Sequence variants of a minibinder against an Hfq-related protein

The target was an Hfq-related domain-containing protein from Chloroflexota.

Target sequence: MSLADHLRYLRALKGGPHIAEVAEAIGWEKVADITLAEKRYRPLEDEALMAKLADYYGRPLEGFVWHNGRSRKQLTTYIHQAIENETPVHLALRHGETLTGRPLWWDLAAVGLEIADGRAVIVLRHAVVDWGDE

Starting binder sequence: DKFPYYFLIIIVDNPPQLDKPNATVTIEASLVGENSREEIRTTTQTHRVKVRNKKFVKRFRIAGRDVTLRFSKGRFKVRIN

The two are predicted to dock like this:
Amino acid sequence: MSLADHLRYLRALKGGPHIAEVAEAIGWEKVADITLAEKRYRPLEDEALMAKLADYYGRPLEGFVWHNGRSRKQLTTYIHQAIENETPVHLALRHGETLTGRPLWWDLAAVGLEIADGRAVIVLRHAVVDWGDE
Amino acid sequence: DKFPYYFLIIIVDNPPQLDKPNATVTIEASLVGENSREEIRTTTQTHRVKVRNKKFVKRFRIAGRDVTLRFSKGRFKVRIN
Repeated sequence: MSLADHLRYLRALKGGPHIAEVAEAIGWEKVADITLAEKRYRPLEDEALMAKLADYYGRPLEGFVWHNGRSRKQLTTYIHQAIENETPVHLALRHGETLTGRPLWWDLAAVGLEIADGRAVIVLRHAVVDWGDE
Repeated sequence: DKFPYYFLIIIVDNPPQLDKPNATVTIEASLVGENSREEIRTTTQTHRVKVRNKKFVKRFRIAGRDVTLRFSKGRFKVRIN
């Protein structure tokens, strides 16, 4: 999952504090920067904000860097290339399951796959933790 | 209600095809929730849906969430409220 999706996940687990409460807790003046960090399609570029959020959520900064290397844009690129090449994709999900199938379509919210026996699977993008070499 | 983080997986058995516009399909929807202790709860429902004119809309409630599943032009679209 992207860092943006991971930040939403962590805030939900922390009891859903408002973005303004997060900003106050880390001493960040521009609240909108945190809102945008949870919405980014591409990697977060503000390394200082990333470090402060990692500290606030009690998570290793290395984990945030890992998630930032798996942007929503990169997942889109992986799916799109697989559609063009007619190759299967391998999606690791948050709850530990793996989906393997031929991608049919994607949008900003979800991915559709054809899996074994001609069945289709629809999965929300934020459920996808990692992809590729499975 | 104690599971503030969630995601949805939908499996469609016998998905509609462009050359067979009127069919009945079975959907299996799973809502996977996670709480602050990283405990996971999965709620699953099965629905049968009639495809008309190569499309359908199915609305249902699962684990306290309202889901709308649309099929049109060979594509699915999903929304959770």

All structures and effects on binding described here were computed, not measured experimentally.

(1) Changing binder Pro15 to Leu and Phe76 to Pro left the rank about the same, so the starting sequence remained the current lead. Leu15, in the binder's helix, kept proline's contact with target Ala120 and, along with binder Asn14, formed a backbone hydrogen bond to target Gly118. Pro76, like phenylalanine, lay against target Trp105 and Ile122. Binder Leu8 lost its backbone bond to target Leu124, so gains and losses may have balanced.

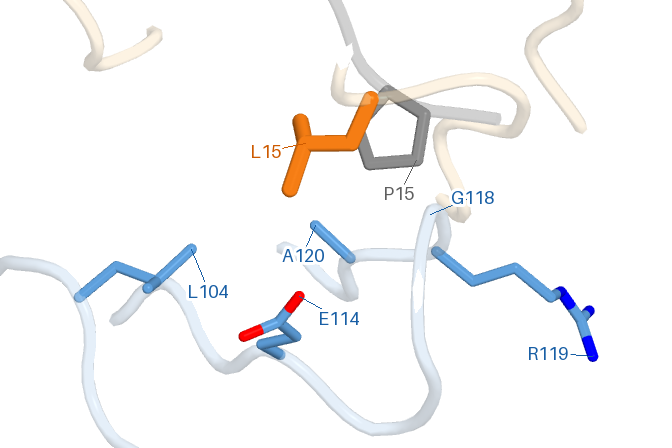
Pro15 to Leu near target Gly118, Arg119 and Ala120, with the old side chain gray, the new one orange and target residues blue. Here and below, any dashes link polar atoms that lie close in one sampled model; only those that persist from model to model count as bonds in the text.

(2) Val78 to Glu, in the binder's sixth strand, ranked far lower. Valine had only grazed target Ala110, Ile122 and Leu124, whereas glutamate pressed against Leu124, and binder Phe76 lost contact with target Trp105. A carboxylate was probably costly to place on this nonpolar patch.

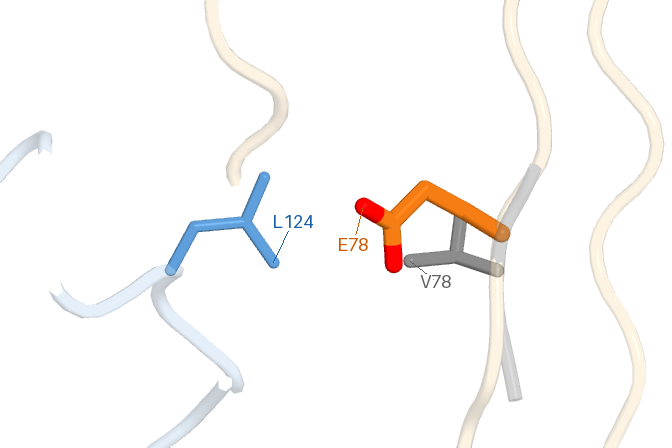
Val78 to Glu beside target Leu124, with the old binder superimposed on the new pose.

(3) Binder Val78 to Tyr was computed to be strongly unfavorable. The ring reached target Leu124, but binder Leu8 lost both its packing and its backbone bond with that residue. This suggested that tyrosine crowded a space suited to a smaller side chain.

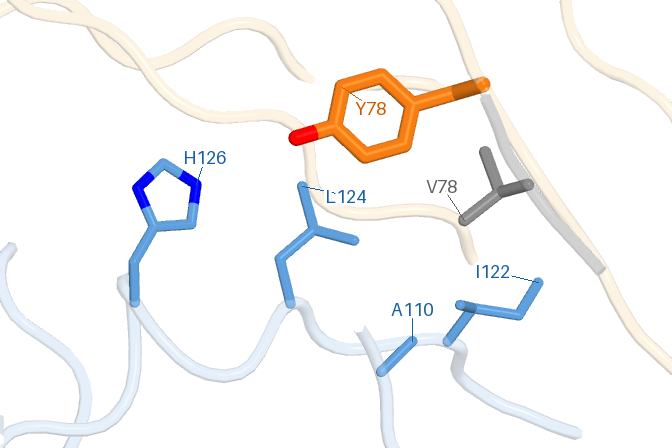
Val78 to Tyr among target Ala110, Ile122, Leu124 and His126.

(4) With binder Val78 changed to Phe, the design ranked lower than the current lead. Phenylalanine also met target Leu124, and binder Leu8 again lost its backbone bond there, though it stayed in contact. The milder penalty suggested that bulk was a liability at position 78 and that a polar group compounded it.

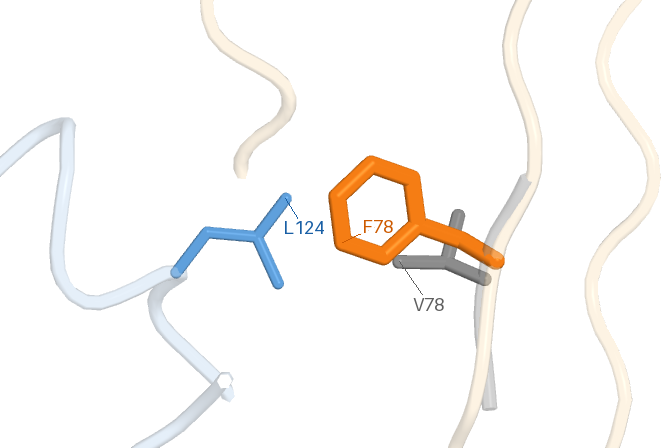
Val78 to Phe beside target Leu124, with the old binder overlaid on the new pose.

(5) Asn35 to Met, in the binder's second strand, was computed to be roughly neutral and was not kept. Both side chains merely brushed target Leu13, so the added hydrophobic surface apparently found little to cover.

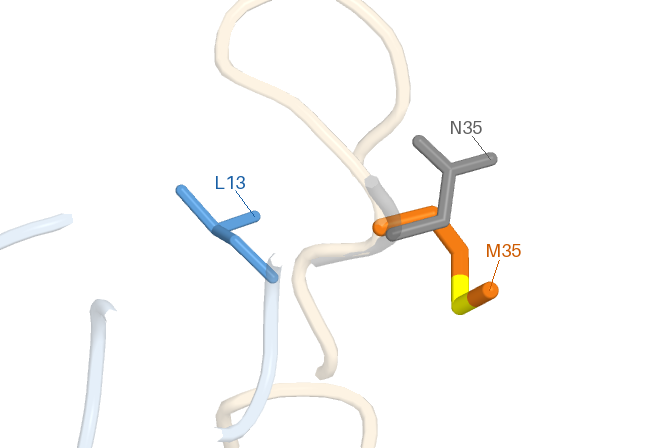
Asn35 to Met near target Leu13.

(6) The design carrying binder Phe76 to Asp ranked far lower. Phenylalanine had bridged target Trp105 and Ile122, while aspartate retained only Trp105. The binder shifted, and its Tyr5 and Phe7 lost interactions with target Arg94, His95 and His126. A short, charged side chain seemed a poor match for this hydrophobic surface.

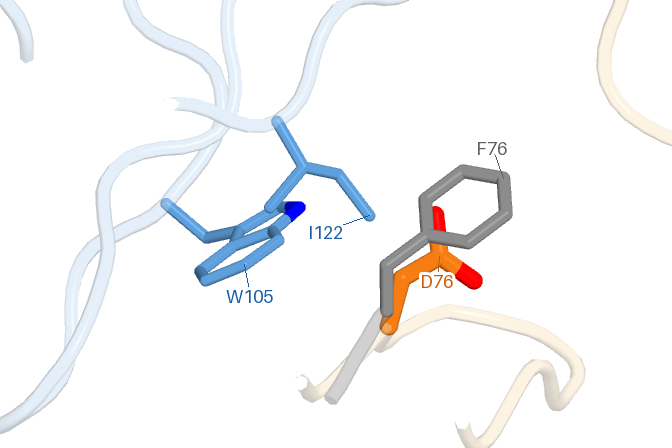
Phe76 to Asp with target Trp105 and Ile122.

(7) Together, binder Val12 to Ala and Val78 to Tyr were computed to be unfavorable. Tyr78 again met target Leu124 while binder Leu8 lost its hold there. Ala12 preserved the backbone bond to target Ala120, and binder Asn14 gained hydrogen bonds to target Glu114 and Gly118. The drop was smaller than with Tyr78 alone, so Ala12 may have partly compensated.

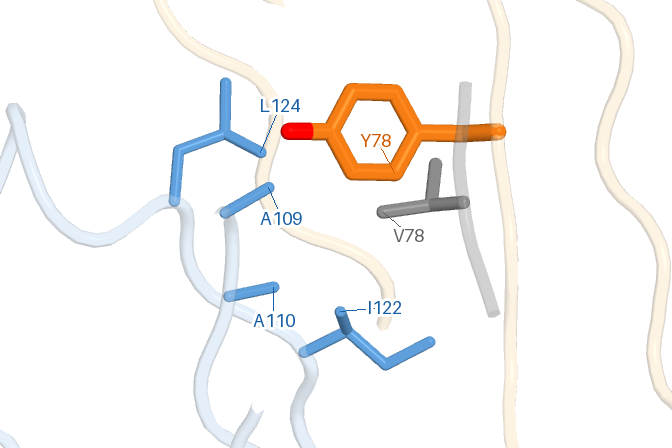
Val78 to Tyr among target Ala109, Ala110, Ile122 and Leu124.

(8) Binder Phe76 to Tyr ranked far lower than the current lead, which was still the starting sequence. The ring stayed on target Ile122 but left Trp105. The binder also moved, separating its Pro4 from target Ala12 and its Pro15 from target Ala120. The site apparently accommodated even one added hydroxyl poorly.

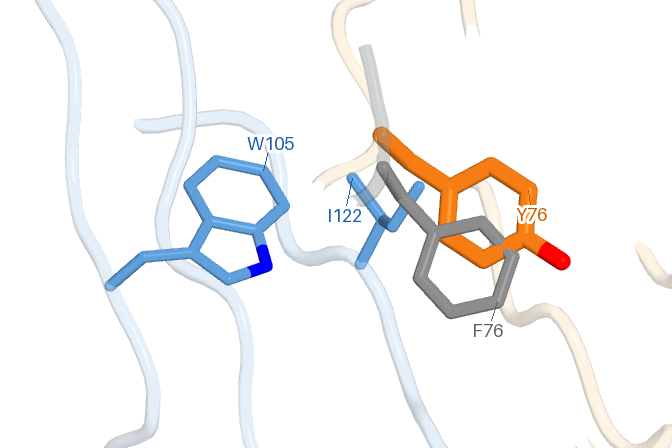
Phe76 to Tyr with target Trp105 and Ile122.

(9) Glu34 to Ile, in the binder's second strand, ranked higher and became the current lead. Glutamate had touched and hydrogen-bonded to target Tyr9. Isoleucine lay against both Tyr9 and target Arg94, while binder Glu38 supplied a hydrogen bond to that tyrosine. Nonpolar packing on the ring and the arginine's aliphatic stem probably outweighed the loss of some binder Phe7 contacts. Binder Leu8 lost its backbone bond here too, so that loss alone was unlikely to explain the earlier penalties.

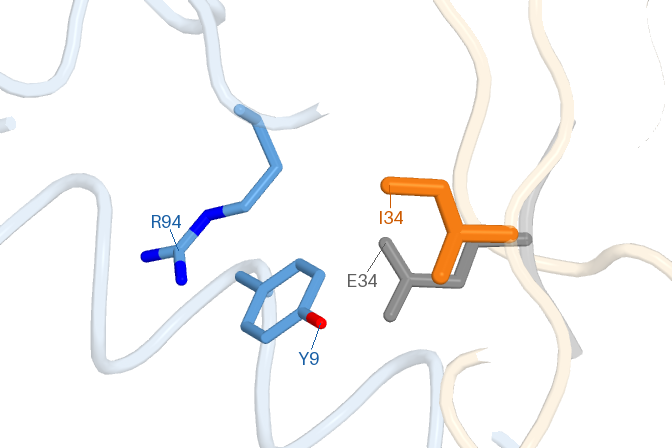
Glu34 to Ile with target Tyr9 and Arg94.

(10) Tyr6 to Pro, in the binder's N-terminal loop, was computed to be favorable and joined Ile34 in the current lead. Tyrosine had made only marginal contact with target His126, whereas proline hydrogen-bonded to it through the backbone. Neighboring binder Tyr5 gave up its own bonds to His126 but gained one to target Asp5, along with contact with target Arg8. Proline's restricted backbone may have steadied this arrangement.

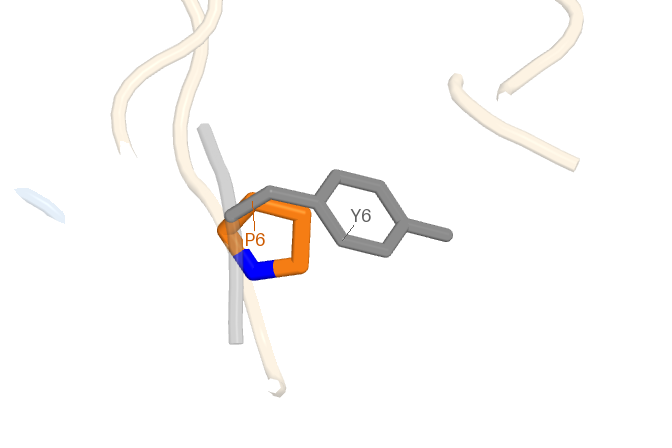
Tyr6 to Pro, with no target residue close enough to be drawn.

(11) Editing binder Asp13 to Leu made little difference to the rank, and the current lead was retained. This loop position traded a salt bridge with target Arg119 for packing against it, and the salt bridge from binder Lys77 to target Asp107 disappeared. Arginine offers both a charge and a hydrocarbon chain, which may explain why either partner served.

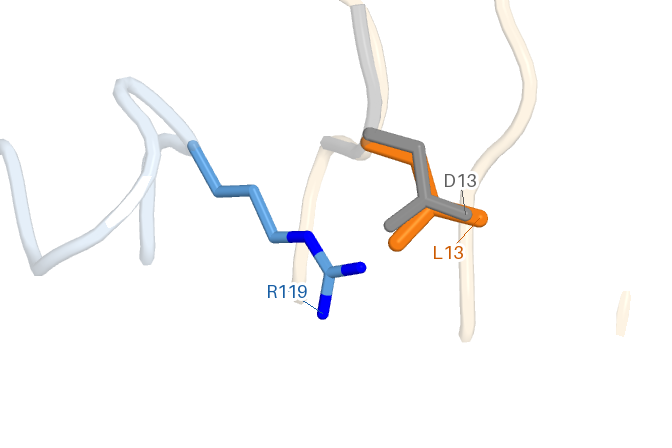
Asp13 to Leu beside target Arg119.

(12) A design combining binder Asp13 to Pro and Phe76 to Asp ranked far lower. Pro13 scarcely reached target Arg119, ending that salt bridge. Asp76 hydrogen-bonded to target Trp105 but lacked phenylalanine's contact with target Ile122. Given design 6, Asp76 could account for the decline, although Pro13 may have contributed.

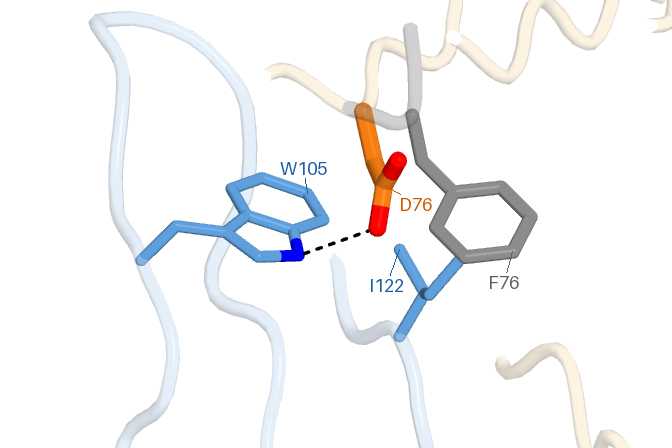
Phe76 to Asp beside target Trp105 and Ile122.

(13) Phe7 to Val and Ile11 to Gln, both in the binder's first strand, were computed to be strongly unfavorable. Phe7 had spanned target Arg94, His95, His126 and Ala127, and valine lost both histidines. Position 11 switched from target Arg119 to Val121. Removing an aromatic ring suited to histidine packing was a plausible cause, but neither edit was tested alone.

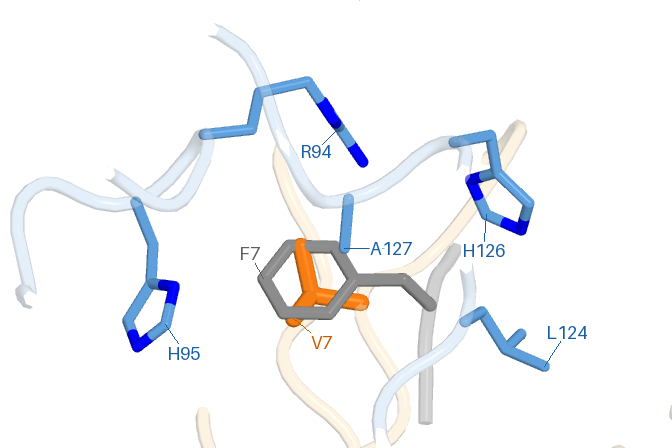
Phe7 to Val among target Arg94, His95, His126 and Ala127.

(14) After Val32 was changed to Glu in the binder's second strand, the design ranked far lower. Valine had rested on target His95, while glutamate instead formed a salt bridge with target Arg94. Binder Ile10 also lost its packing against target Ile122. The new charge pair apparently could not repay the lost nonpolar contacts.

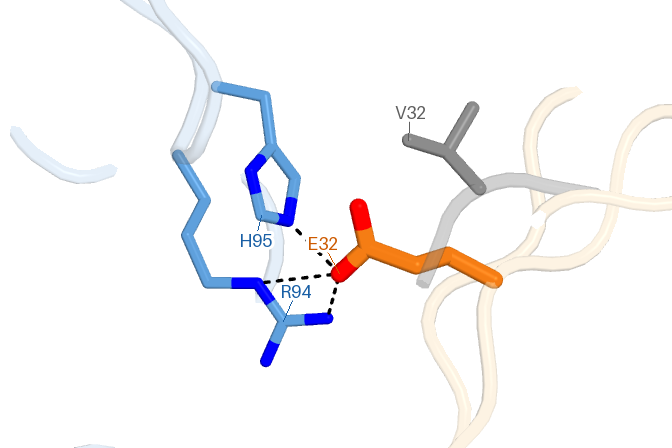
Val32 to Glu with target Arg94 and His95.

(15) Binder Pro16 to Glu with Ile80 to Leu ranked higher, and both edits entered the current lead. Position 16, in the helix, had no persistent target contact before or after, and either residue at position 80 lay against target Leu124. Binder Val12 gained packing against target Ala120. These small contact changes did not clearly explain the gain or show which edit produced it.

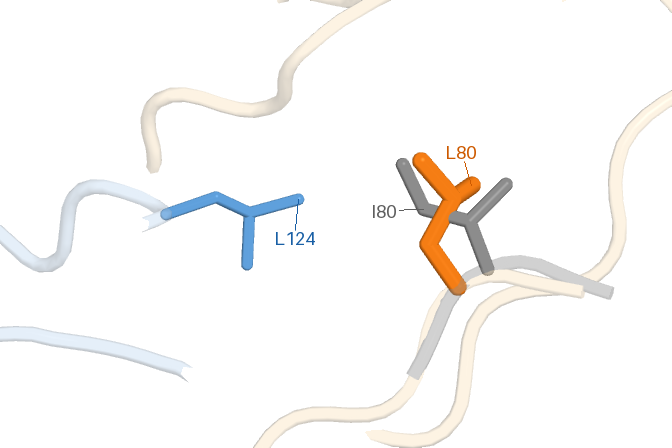
Ile80 to Leu beside target Leu124.

(16) Pro4 to Gly, in the binder's N-terminal loop, ranked about level with the current lead and was not adopted. Proline had sat against Tyr9, Ala12 and Leu13 of the target helix, whereas glycine made only glancing contacts. A new contact between binder Lys2 and target Gly15 may have offset the loss.

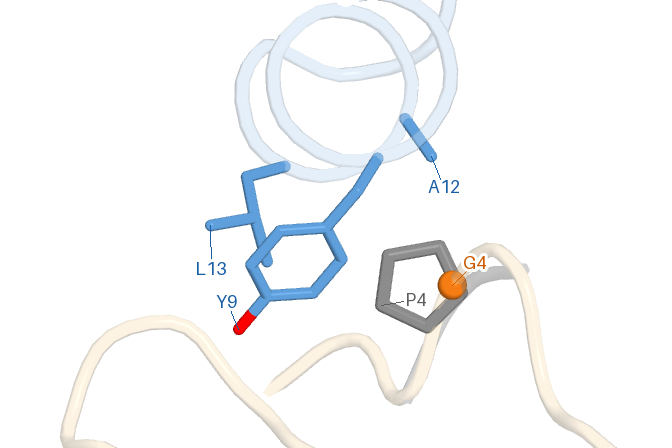
Pro4 to Gly near target Tyr9, Ala12 and Leu13.

(17) The pairing of binder Phe7 to Gln and Asn35 to Tyr was computed to be highly unfavorable. Like valine, glutamine kept target Arg94 and Ala127 but lost His95 and His126. Tyr35 lacked asparagine's backbone hydrogen bond to target Tyr9 and only skimmed target Leu13. The pattern again implicated removal of the Phe7 ring, without isolating it.

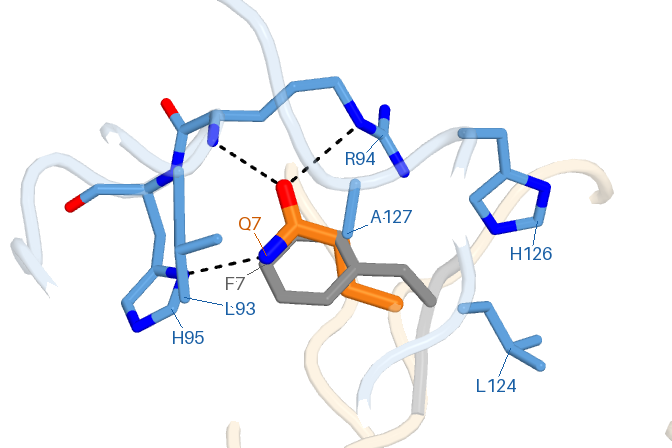
Phe7 to Gln among target Arg94, His95, His126 and Ala127.

Design 15 was the best overall, carrying Tyr6 to Pro, Pro16 to Glu, Glu34 to Ile and Ile80 to Leu. It ranked far higher than the starting binder, and its interface was predicted with confidence.

Final binder sequence: DKFPYPFLIIIVDNPEQLDKPNATVTIEASLVGINSREEIRTTTQTHRVKVRNKKFVKRFRIAGRDVTLRFSKGRFKVRLN

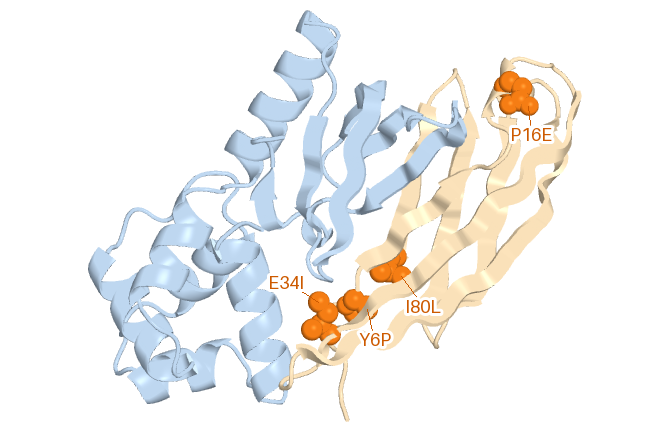
The final complex, with the target pale blue, the binder pale orange and side chains that differ from the start shown as orange spheres.

Overall, the predictions favored a binder that paired with the target's strand, through backbone bonds from binder Leu8, Ile10 and Val12 to target Leu124, Ile122 and Ala120, respectively. Around this pairing they favored nonpolar binder side chains: Phe76 on target Trp105 and Ile122, a small Val78 beside target Leu124, Val32 on target His95, and Ile34 against target Arg94 and His95. An aromatic ring at binder position 7, reaching target His95 and His126, probably also mattered. Proline was preferred at binder position 6, and Glu16 and Leu80 were favorable as a pair.

Binder positions 4, 13 and 35 tolerated Gly, Leu and Met, respectively. The predictions argued against aspartate or tyrosine at 76, glutamate or an aromatic ring at 78, and probably smaller side chains at 7. They also disfavored glutamate at 32, even though it formed a salt bridge.